# Designing a minibinder for a PemK/MazF family toxin

The target is a type II toxin-antitoxin system PemK/MazF family toxin from Alphaproteobacteria.

Target sequence: MTGYDRYDVLTALFPFVDIPQRKPRPILVLSTAAFNAAHGHLIAAMITTGAGSRWPSDHAIADLAAAGLQHPSVIRWKLFTLGFGQIGRRIGALAEAERHAVRARLDAILYGAPEATAPAHPGARAQPEDP

Starting binder: MSPRERAEYYKKEYGKEGLIDILVALLSDDEDDEDDEYFMRLTLETELDSDEPDFRFAEIILEQAQ

In silico complex, binder last:
């Protein structure tokens, strides 16, 4: 089955913690195609303009056209699992040039700063690891 | 009238923009959040803007409101 893949930008009915209704908006797929196809669900982050609020962790989308967007937009790290019944259509994908930064931000959010390469602190050194 | 039939009726009677206005009103809270409304309209227009509009989102939104 052709399906949804990581970094696709889709239209969806997206849930919000504080209200009972889902609201339509674009979303960024974070889960792999294998996971999505196997479960009929995908894990996604919200896309929003950020005009009314800002989160320090927002990723401003640089290549809007690749993402199928025409207005300044950010990836906001409100993450939900969505069943395919909540998905509309694919409108684009996050540009290749942005994927490493987005991946790194998600990793930091979920797992903290990378353990392998903490910068040396003044006057003290951690045991060197593969930096 | 089922939520699907209501969505189709609203689009017929009030046009695509009228249906979208109804749906956005049902989803709006008391806070003025232009951010929410912009993407709600963009997404709904995406689904409804064709010769064969997709009413799935409209149907779900109307069902939620009942």
């Amino acid at each position: 089955m052709t399906g949804y893949d990581r970094y696709d930008v889709l239209t969806a009915l997206f849930p919000f913690v504080d209200i009972p209704q889902r609201k339509p908006r674009p979303i960024l797929v974070l889960s792999t195609a294998a996971f999505n196809a196997a479960h009929g669900h995908l894990i996604a982050a919200m896309i929003t303009t950020g005009a009314g609020s800002r989160w320090p962790s927002d990723h401003a989308i640089a290549d809007l056209a690749a993402a199928g967007l025409q207005h300044p937009s950010v990836i906001r790290w409100k993450l939900f699992t969505l069943g395919f019944g909540q998905i509309g259509r694919r409108i684009g994908a996050l540009a290749e040039a942005e994927r490493h930064a987005v991946r790194a931000r998600l990793d930091a959010i979920l797992y903290g700063a990378p353990e392998a390469t903490a910068p040396a602190h003044p006057g003290a050194r951690a045991q060197p690891e593969d930096p | 009238m089922s939520p699907r039939e209501r969505a189709e009726y609203y689009k017929k009677e009030y046009g695509k923009e009228g249906l979208i206005d109804i749906l956005v009103a049902l989803l709006s809270d008391d806070e003025d959040d232009e951010d929410d409304e912009y993407f709600m309209r963009l997404t709904l227009e995406t689904e409804l803007d064709s010769d064969e509009p997709d009413f799935r989102f409209a149907e779900i939104i109307l069902e939620q409101a009942q």

Every structure and binding effect here is a computed prediction, not a measurement.

## Contacts across the binder's loop and helices

The first variant carries Asp35Arg, Glu47Arg and Arg56Lys. In the starting binder, our incumbent, Asp35 hydrogen-bonds to target Thr48, Thr49 and Gly50, Glu47 to Thr11, and Arg56 to the backbone of Gly85 and Ile87. Which way would binding move?

Result: Sharply downward, most likely. No reliable pose emerges. Two charge reversals may suit this arginine-bearing surface poorly, though neither is tested alone.

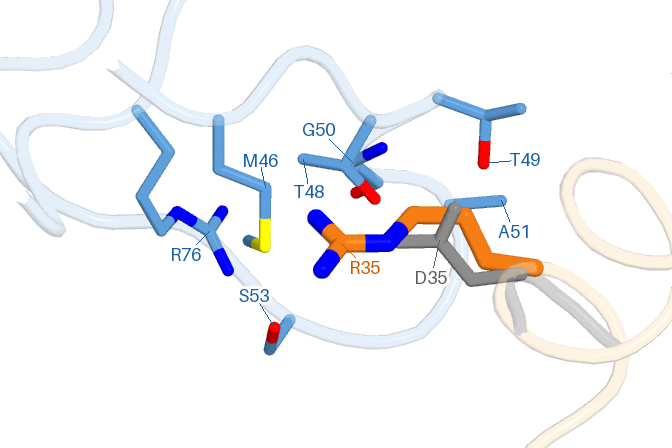
Asp35Arg near target Thr48, Thr49 and Gly50, with the old side chain gray, the new one orange and target residues blue. Dashes in these pictures mark polar contacts in a single prediction; only those that persist from model to model count as bonds in the text.

Next come Asp29Glu, Asp35Glu and Leu44Gln. Binder Asp29 has no steady partner, Asp35 holds target Thr48 to Gly50, and Leu44 rests on Pro24. Would this variant bind less well?

Result: Yes, far less well in the prediction, with no trustworthy placement. Charge is conserved, so longer acids or a polar group against proline may be responsible.

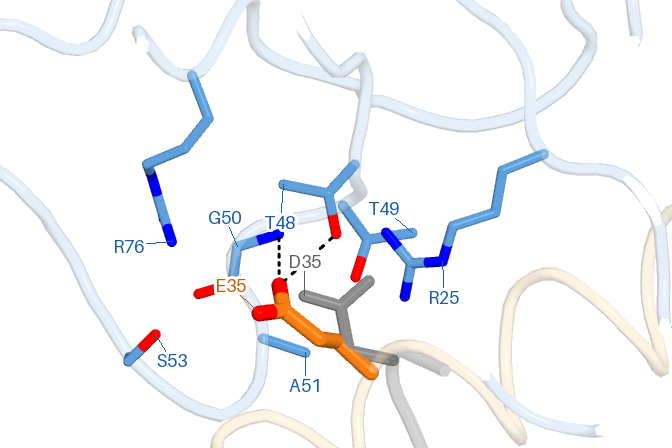
Asp35Glu beside target Thr48, Thr49 and Gly50.

Binder Leu27 touches target Gln21 and Pro24, Tyr38 touches Thr49 and His71, and Gln64 touches Gln21 and hydrogen-bonds to Arg22's backbone. Do Leu27Met, Tyr38Phe and Gln64Arg together weaken the interaction?

Result: Yes, the modelled interaction weakens. Met27 trades Gln21 for Lys23, Phe38 loses Thr49, and Arg64 loses the hydrogen bond. These losses plausibly add up.

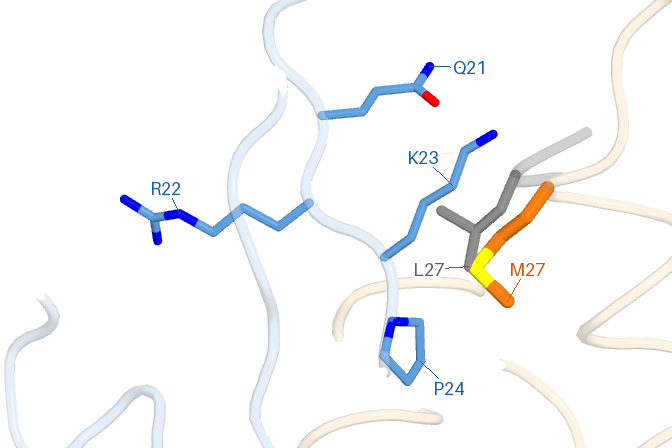
Leu27Met beside target Gln21, Lys23 and Pro24.

Binder Asp36 forms salt bridges with target Lys23 and Arg25, Thr43 nestles against Thr11, Pro24 and Arg25, and Phe57 covers Thr11 to Leu13 and Gln86 to Gly88. Would Asp36Asn, Thr43Glu and Phe57Leu disrupt binding?

Result: Yes, severe disruption is predicted, leaving the pose unresolved. Neutralizing an acid, crowding in a charge and removing a ring could each contribute.

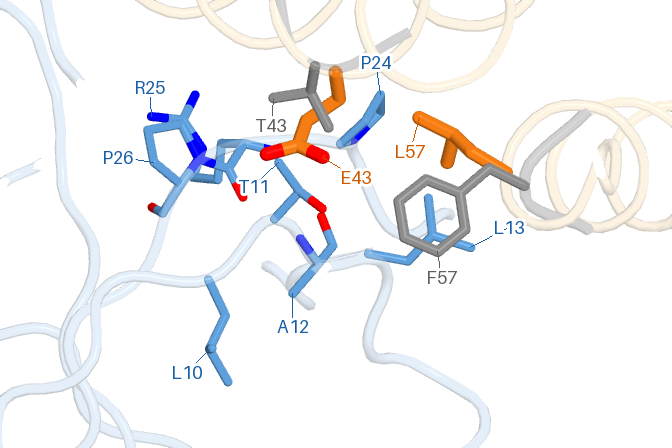
Thr43Glu and Phe57Leu near target Thr11, Leu13, Pro24 and Arg25.

Tyr38Ser, Phe57Tyr and Gln64Asp alter the binder's contacts with target Thr49 and His71, the Leu13 patch, and Gln21 and Arg22, respectively. Would this variant improve our hit?

Result: No, it is a major predicted setback, without a dependable pose. Serine gives up packing surface and tyrosine's hydroxyl may not fit, but the effects cannot be separated.

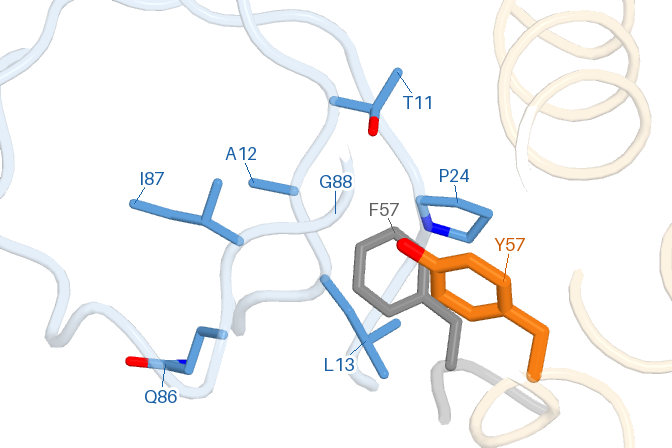
Phe57Tyr among target Thr11, Leu13, Ile87 and Gly88.

Now take Asp35Pro, Met40Leu and Glu47Lys. Binder Asp35 bonds to the target's Thr49 region, Met40 lies against Lys23 and Pro24, and Glu47 meets Thr11, Gly88 and Arg89. Is affinity likely to rise or fall?

Result: It is expected to fall steeply, and no convincing complex forms. Proline cannot make aspartate's side-chain hydrogen bonds, and lysine may repel Arg89.

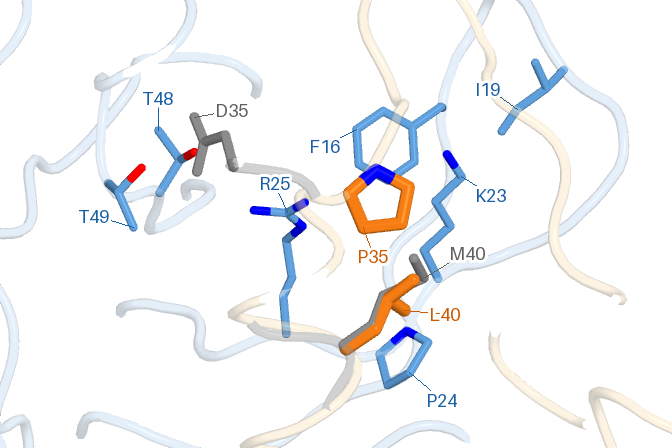
Asp35Pro and Met40Leu near target Lys23, Pro24, Thr48 and Thr49.

Along binder helix 3, Tyr38 contacts target Thr49 and His71, Met40 contacts Lys23 and Pro24, and Leu44 also contacts Pro24. If the incumbent acquires Tyr38Leu, Met40Phe and Leu44Ala, where does binding go?

Result: Far downward, most likely, with the docking uncertain. All three replacements are nonpolar, suggesting that shape matters as well as hydrophobicity.

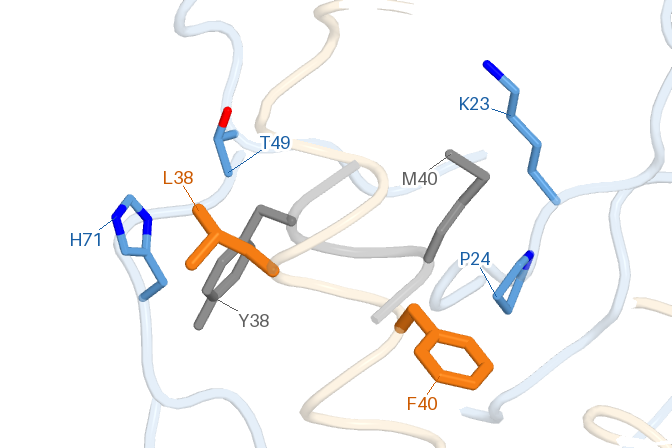
Tyr38Leu and Met40Phe near target Lys23, Pro24, Thr49 and His71.

Leu27Glu, Asp36Asn and Thr43Leu change binder residues that meet the target's Gln21 to Arg25 stretch through packing, salt bridges and a hydrogen bond. Would this variant bind less well?

Result: Yes, much less well by prediction, and its position is unsettled. Lost salt bridges, a charge beside Pro24 or crowding at position 43 could explain it.

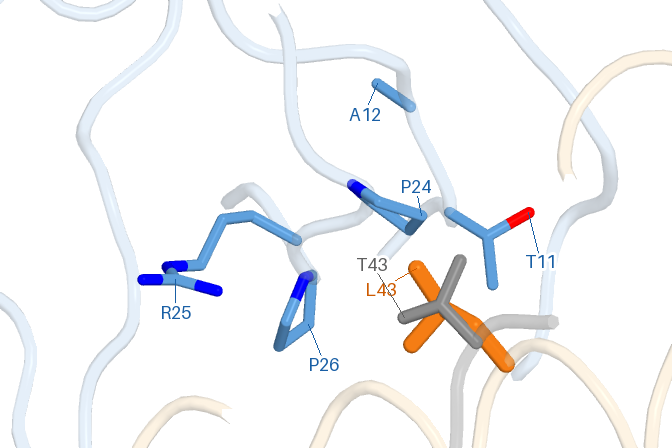
Thr43Leu against target Thr11, Pro24, Arg25 and Pro26.

## The patch around target Leu13

Binder Phe57 spans target Thr11 to Leu13 and Gln86 to Gly88. Does Phe57Val alone weaken the interaction?

Result: Yes, it is computed to weaken. Val57 reaches only Leu13 and Phe14, and packing loosens elsewhere despite a new hydrogen bond to target Arg89. Valine seems too small to cover both segments.

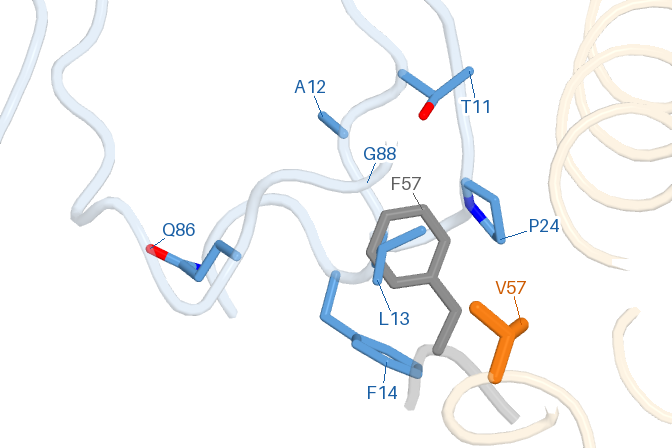
Phe57Val near target Thr11, Leu13, Phe14 and Gly88.

Suppose Phe57Val, at that same patch, comes with Leu27Ile and Met40Gln, whose original residues both touch target Pro24. Would binding be disrupted?

Result: Yes, badly, in a prediction that yields no credible pose. The drop exceeds that for Phe57Val alone, so disturbed packing around Pro24 probably adds to it.

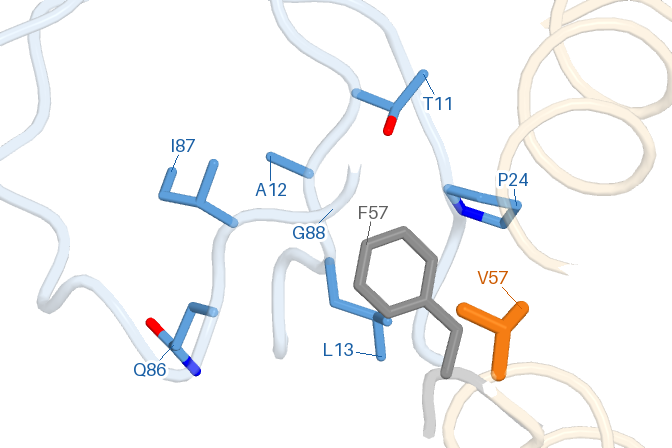
Phe57Val near target Ala12, Leu13, Ile87 and Gly88.

## Along binder helix 3

Binder Leu42 makes no lasting contact with the target. Would the Leu42Tyr variant improve our hit?

Result: Yes, a predicted improvement, and it becomes the incumbent. Tyr42 hydrogen-bonds to the backbone of target Gly68, while binder Phe39 gains contact with Leu69. The longer, hydroxyl-tipped side chain apparently reaches a partner that leucine cannot.

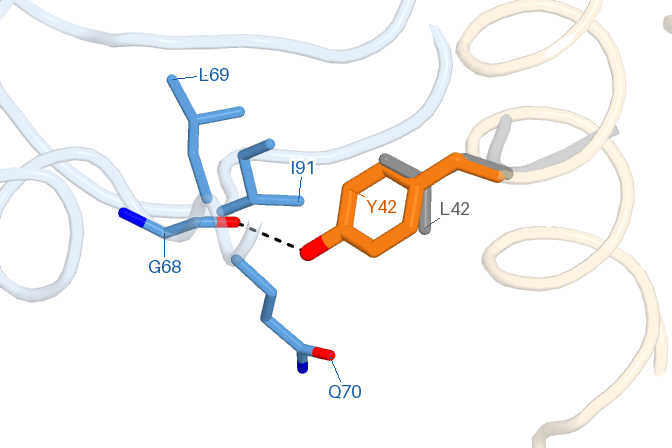
Leu42Tyr beside target Gly68, Leu69 and Gln70.

Consider Phe39His, Thr43Val and Thr46Val. Binder Phe39 touches target Pro26, Ile47 to Thr49, Leu69 and Ser73. Thr43 sits by Thr11 and Pro24 and hydrogen-bonds to Arg25's backbone, while Thr46 touches Thr11 and Arg89. Is affinity likely to be gained or lost?

Result: Likely gained, and all three mutations carry forward. His39 gives up some packing but hydrogen-bonds to Ser73 and Thr49's backbone. Val43 loses the hydrogen bond and adds Pro26, and Val46 keeps its partners. Polarity may now be better matched to the surface, though no single mutation can claim the gain.

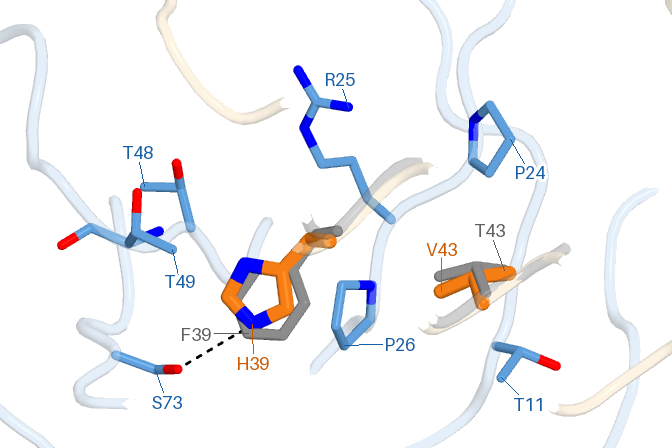
Phe39His and Thr43Val among target Pro24, Pro26, Thr49 and Ser73.

## The binder's acidic loop and helix 4

Binder Asp30 and Glu31 have no regular target partners, while Ile60 rests on target Leu13. With Asp30Ser, Glu31Pro and Ile60Val, which way would binding move?

Result: Upward, most likely, making this the incumbent. Ser30 hydrogen-bonds to target Gln21 and, through its backbone, Lys23. Pro31 only grazes Ile19 and Lys23, and Val60 retains Leu13. Binder Asp32 gains target Phe16, and Glu34 forms a backbone hydrogen bond with Gly52. Together, the mutations may settle the loop against the target.

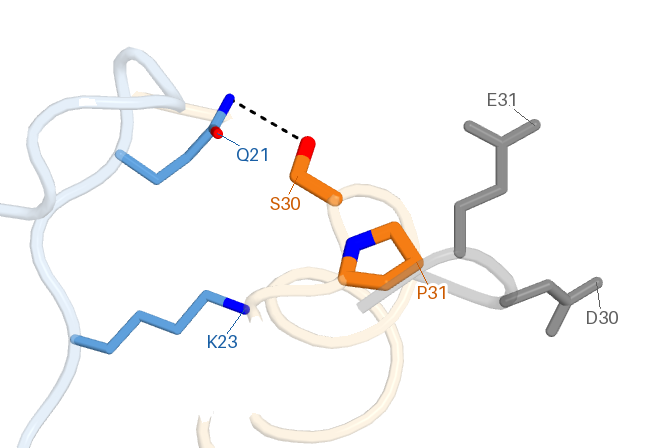
Asp30Ser and Glu31Pro beside target Gln21 and Lys23.

Binder Phe57 now covers target Thr11 to Leu13, Ile87 and Gly88. Would the Phe57Asn variant bind less well?

Result: Yes, weaker binding is predicted. Asn57 keeps only Leu13. Some contacts appear elsewhere, but the loop loses those with Phe16 and Gly52. As with valine, a smaller side chain probably leaves this patch underfilled.

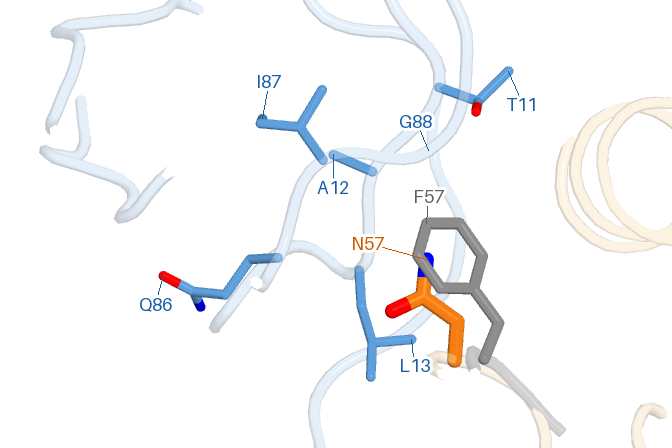
Phe57Asn near target Thr11, Leu13, Ile87 and Gly88.

## The hollow beside target Pro24

Binder Val43 fits against target Thr11, Pro24, Arg25 and Pro26. Does Val43Ala weaken the interaction?

Result: Yes, in the model it does. Ala43 no longer reaches Pro26, binder Leu27 leaves Pro24, and Ser28 replaces Ser30 in bonding to target Gln21. A lone methyl group probably fills too little space.

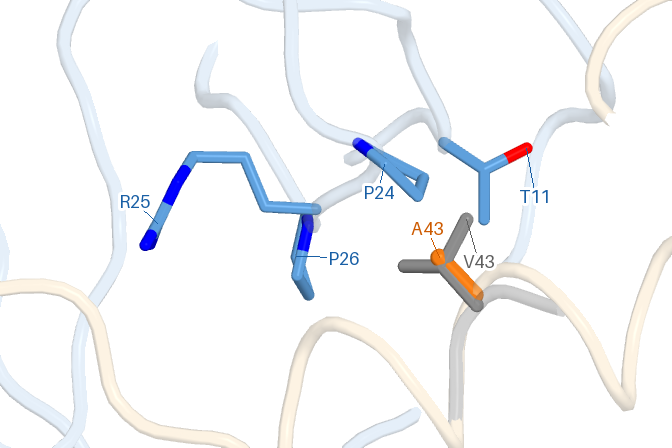
Val43Ala against target Thr11, Pro24, Arg25 and Pro26.

Would Val43Ile, adding one carbon against those same target residues, disrupt binding?

Result: Yes, predicted binding declines. Ile43 keeps all of valine's partners, so its own contacts do not explain the loss. Binder Asp36 gains a salt bridge to target Arg25, but Ser30 loses its bonds to Gln21 and Lys23, perhaps because the extra bulk shifts the binder.

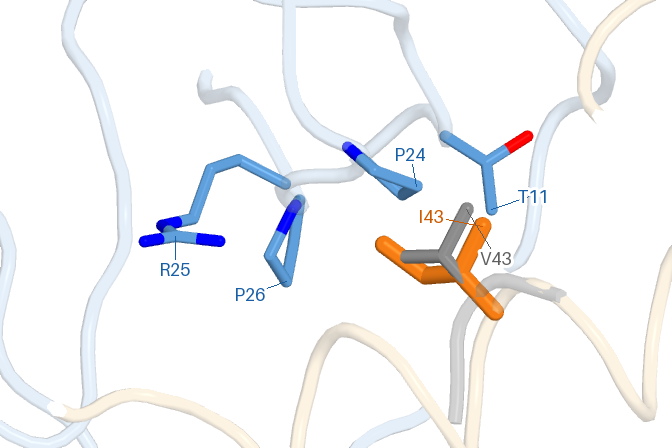
Val43Ile against target Thr11, Pro24, Arg25 and Pro26.

## What this target wants

The best design carries Asp30Ser, Glu31Pro, Phe39His, Leu42Tyr, Thr43Val, Thr46Val and Ile60Val. It is predicted to bind far better than the start, with a confidently modelled interface.

Final binder: MSPRERAEYYKKEYGKEGLIDILVALLSDSPDDEDDEYHMRYVLEVELDSDEPDFRFAEVILEQAQ

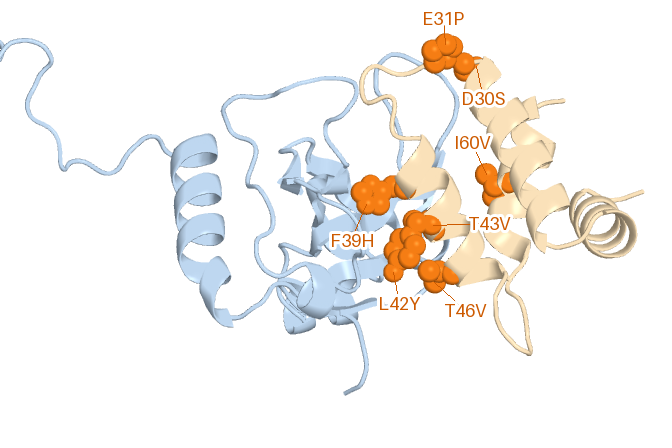
The final complex, with the target pale blue, the binder pale orange and mutated side chains as orange spheres.

The predictions favor a closely fitted nonpolar center. Single mutations support phenylalanine at binder position 57, over target Leu13 and its neighbors, and valine at 43, against Pro24 to Pro26. Binder Leu27, Leu44 and Ile61 complete the packing around target Pro24.

Around that center, they favor hydrogen-bonding side chains: Tyr42 toward target Gly68 and, on evidence from combined mutations, His39 toward Thr49 and Ser73 and Ser30 toward Gln21. Binder Arg56 and Gln64 retain their bonds to the target's backbone. Acids complement its basic residues, with binder Asp32 meeting Lys23 and Arg25, Asp33 meeting Lys78, Glu34 meeting Arg76 and Lys78, and Glu47 meeting Arg89.

The predictions argue against shrinking Phe57 or making Val43 larger or smaller. More tentatively, since these changes come only in groups, they discourage positive charge at binder position 47, neutralizing Asp36, and polar replacements for the residues packed around target Pro24.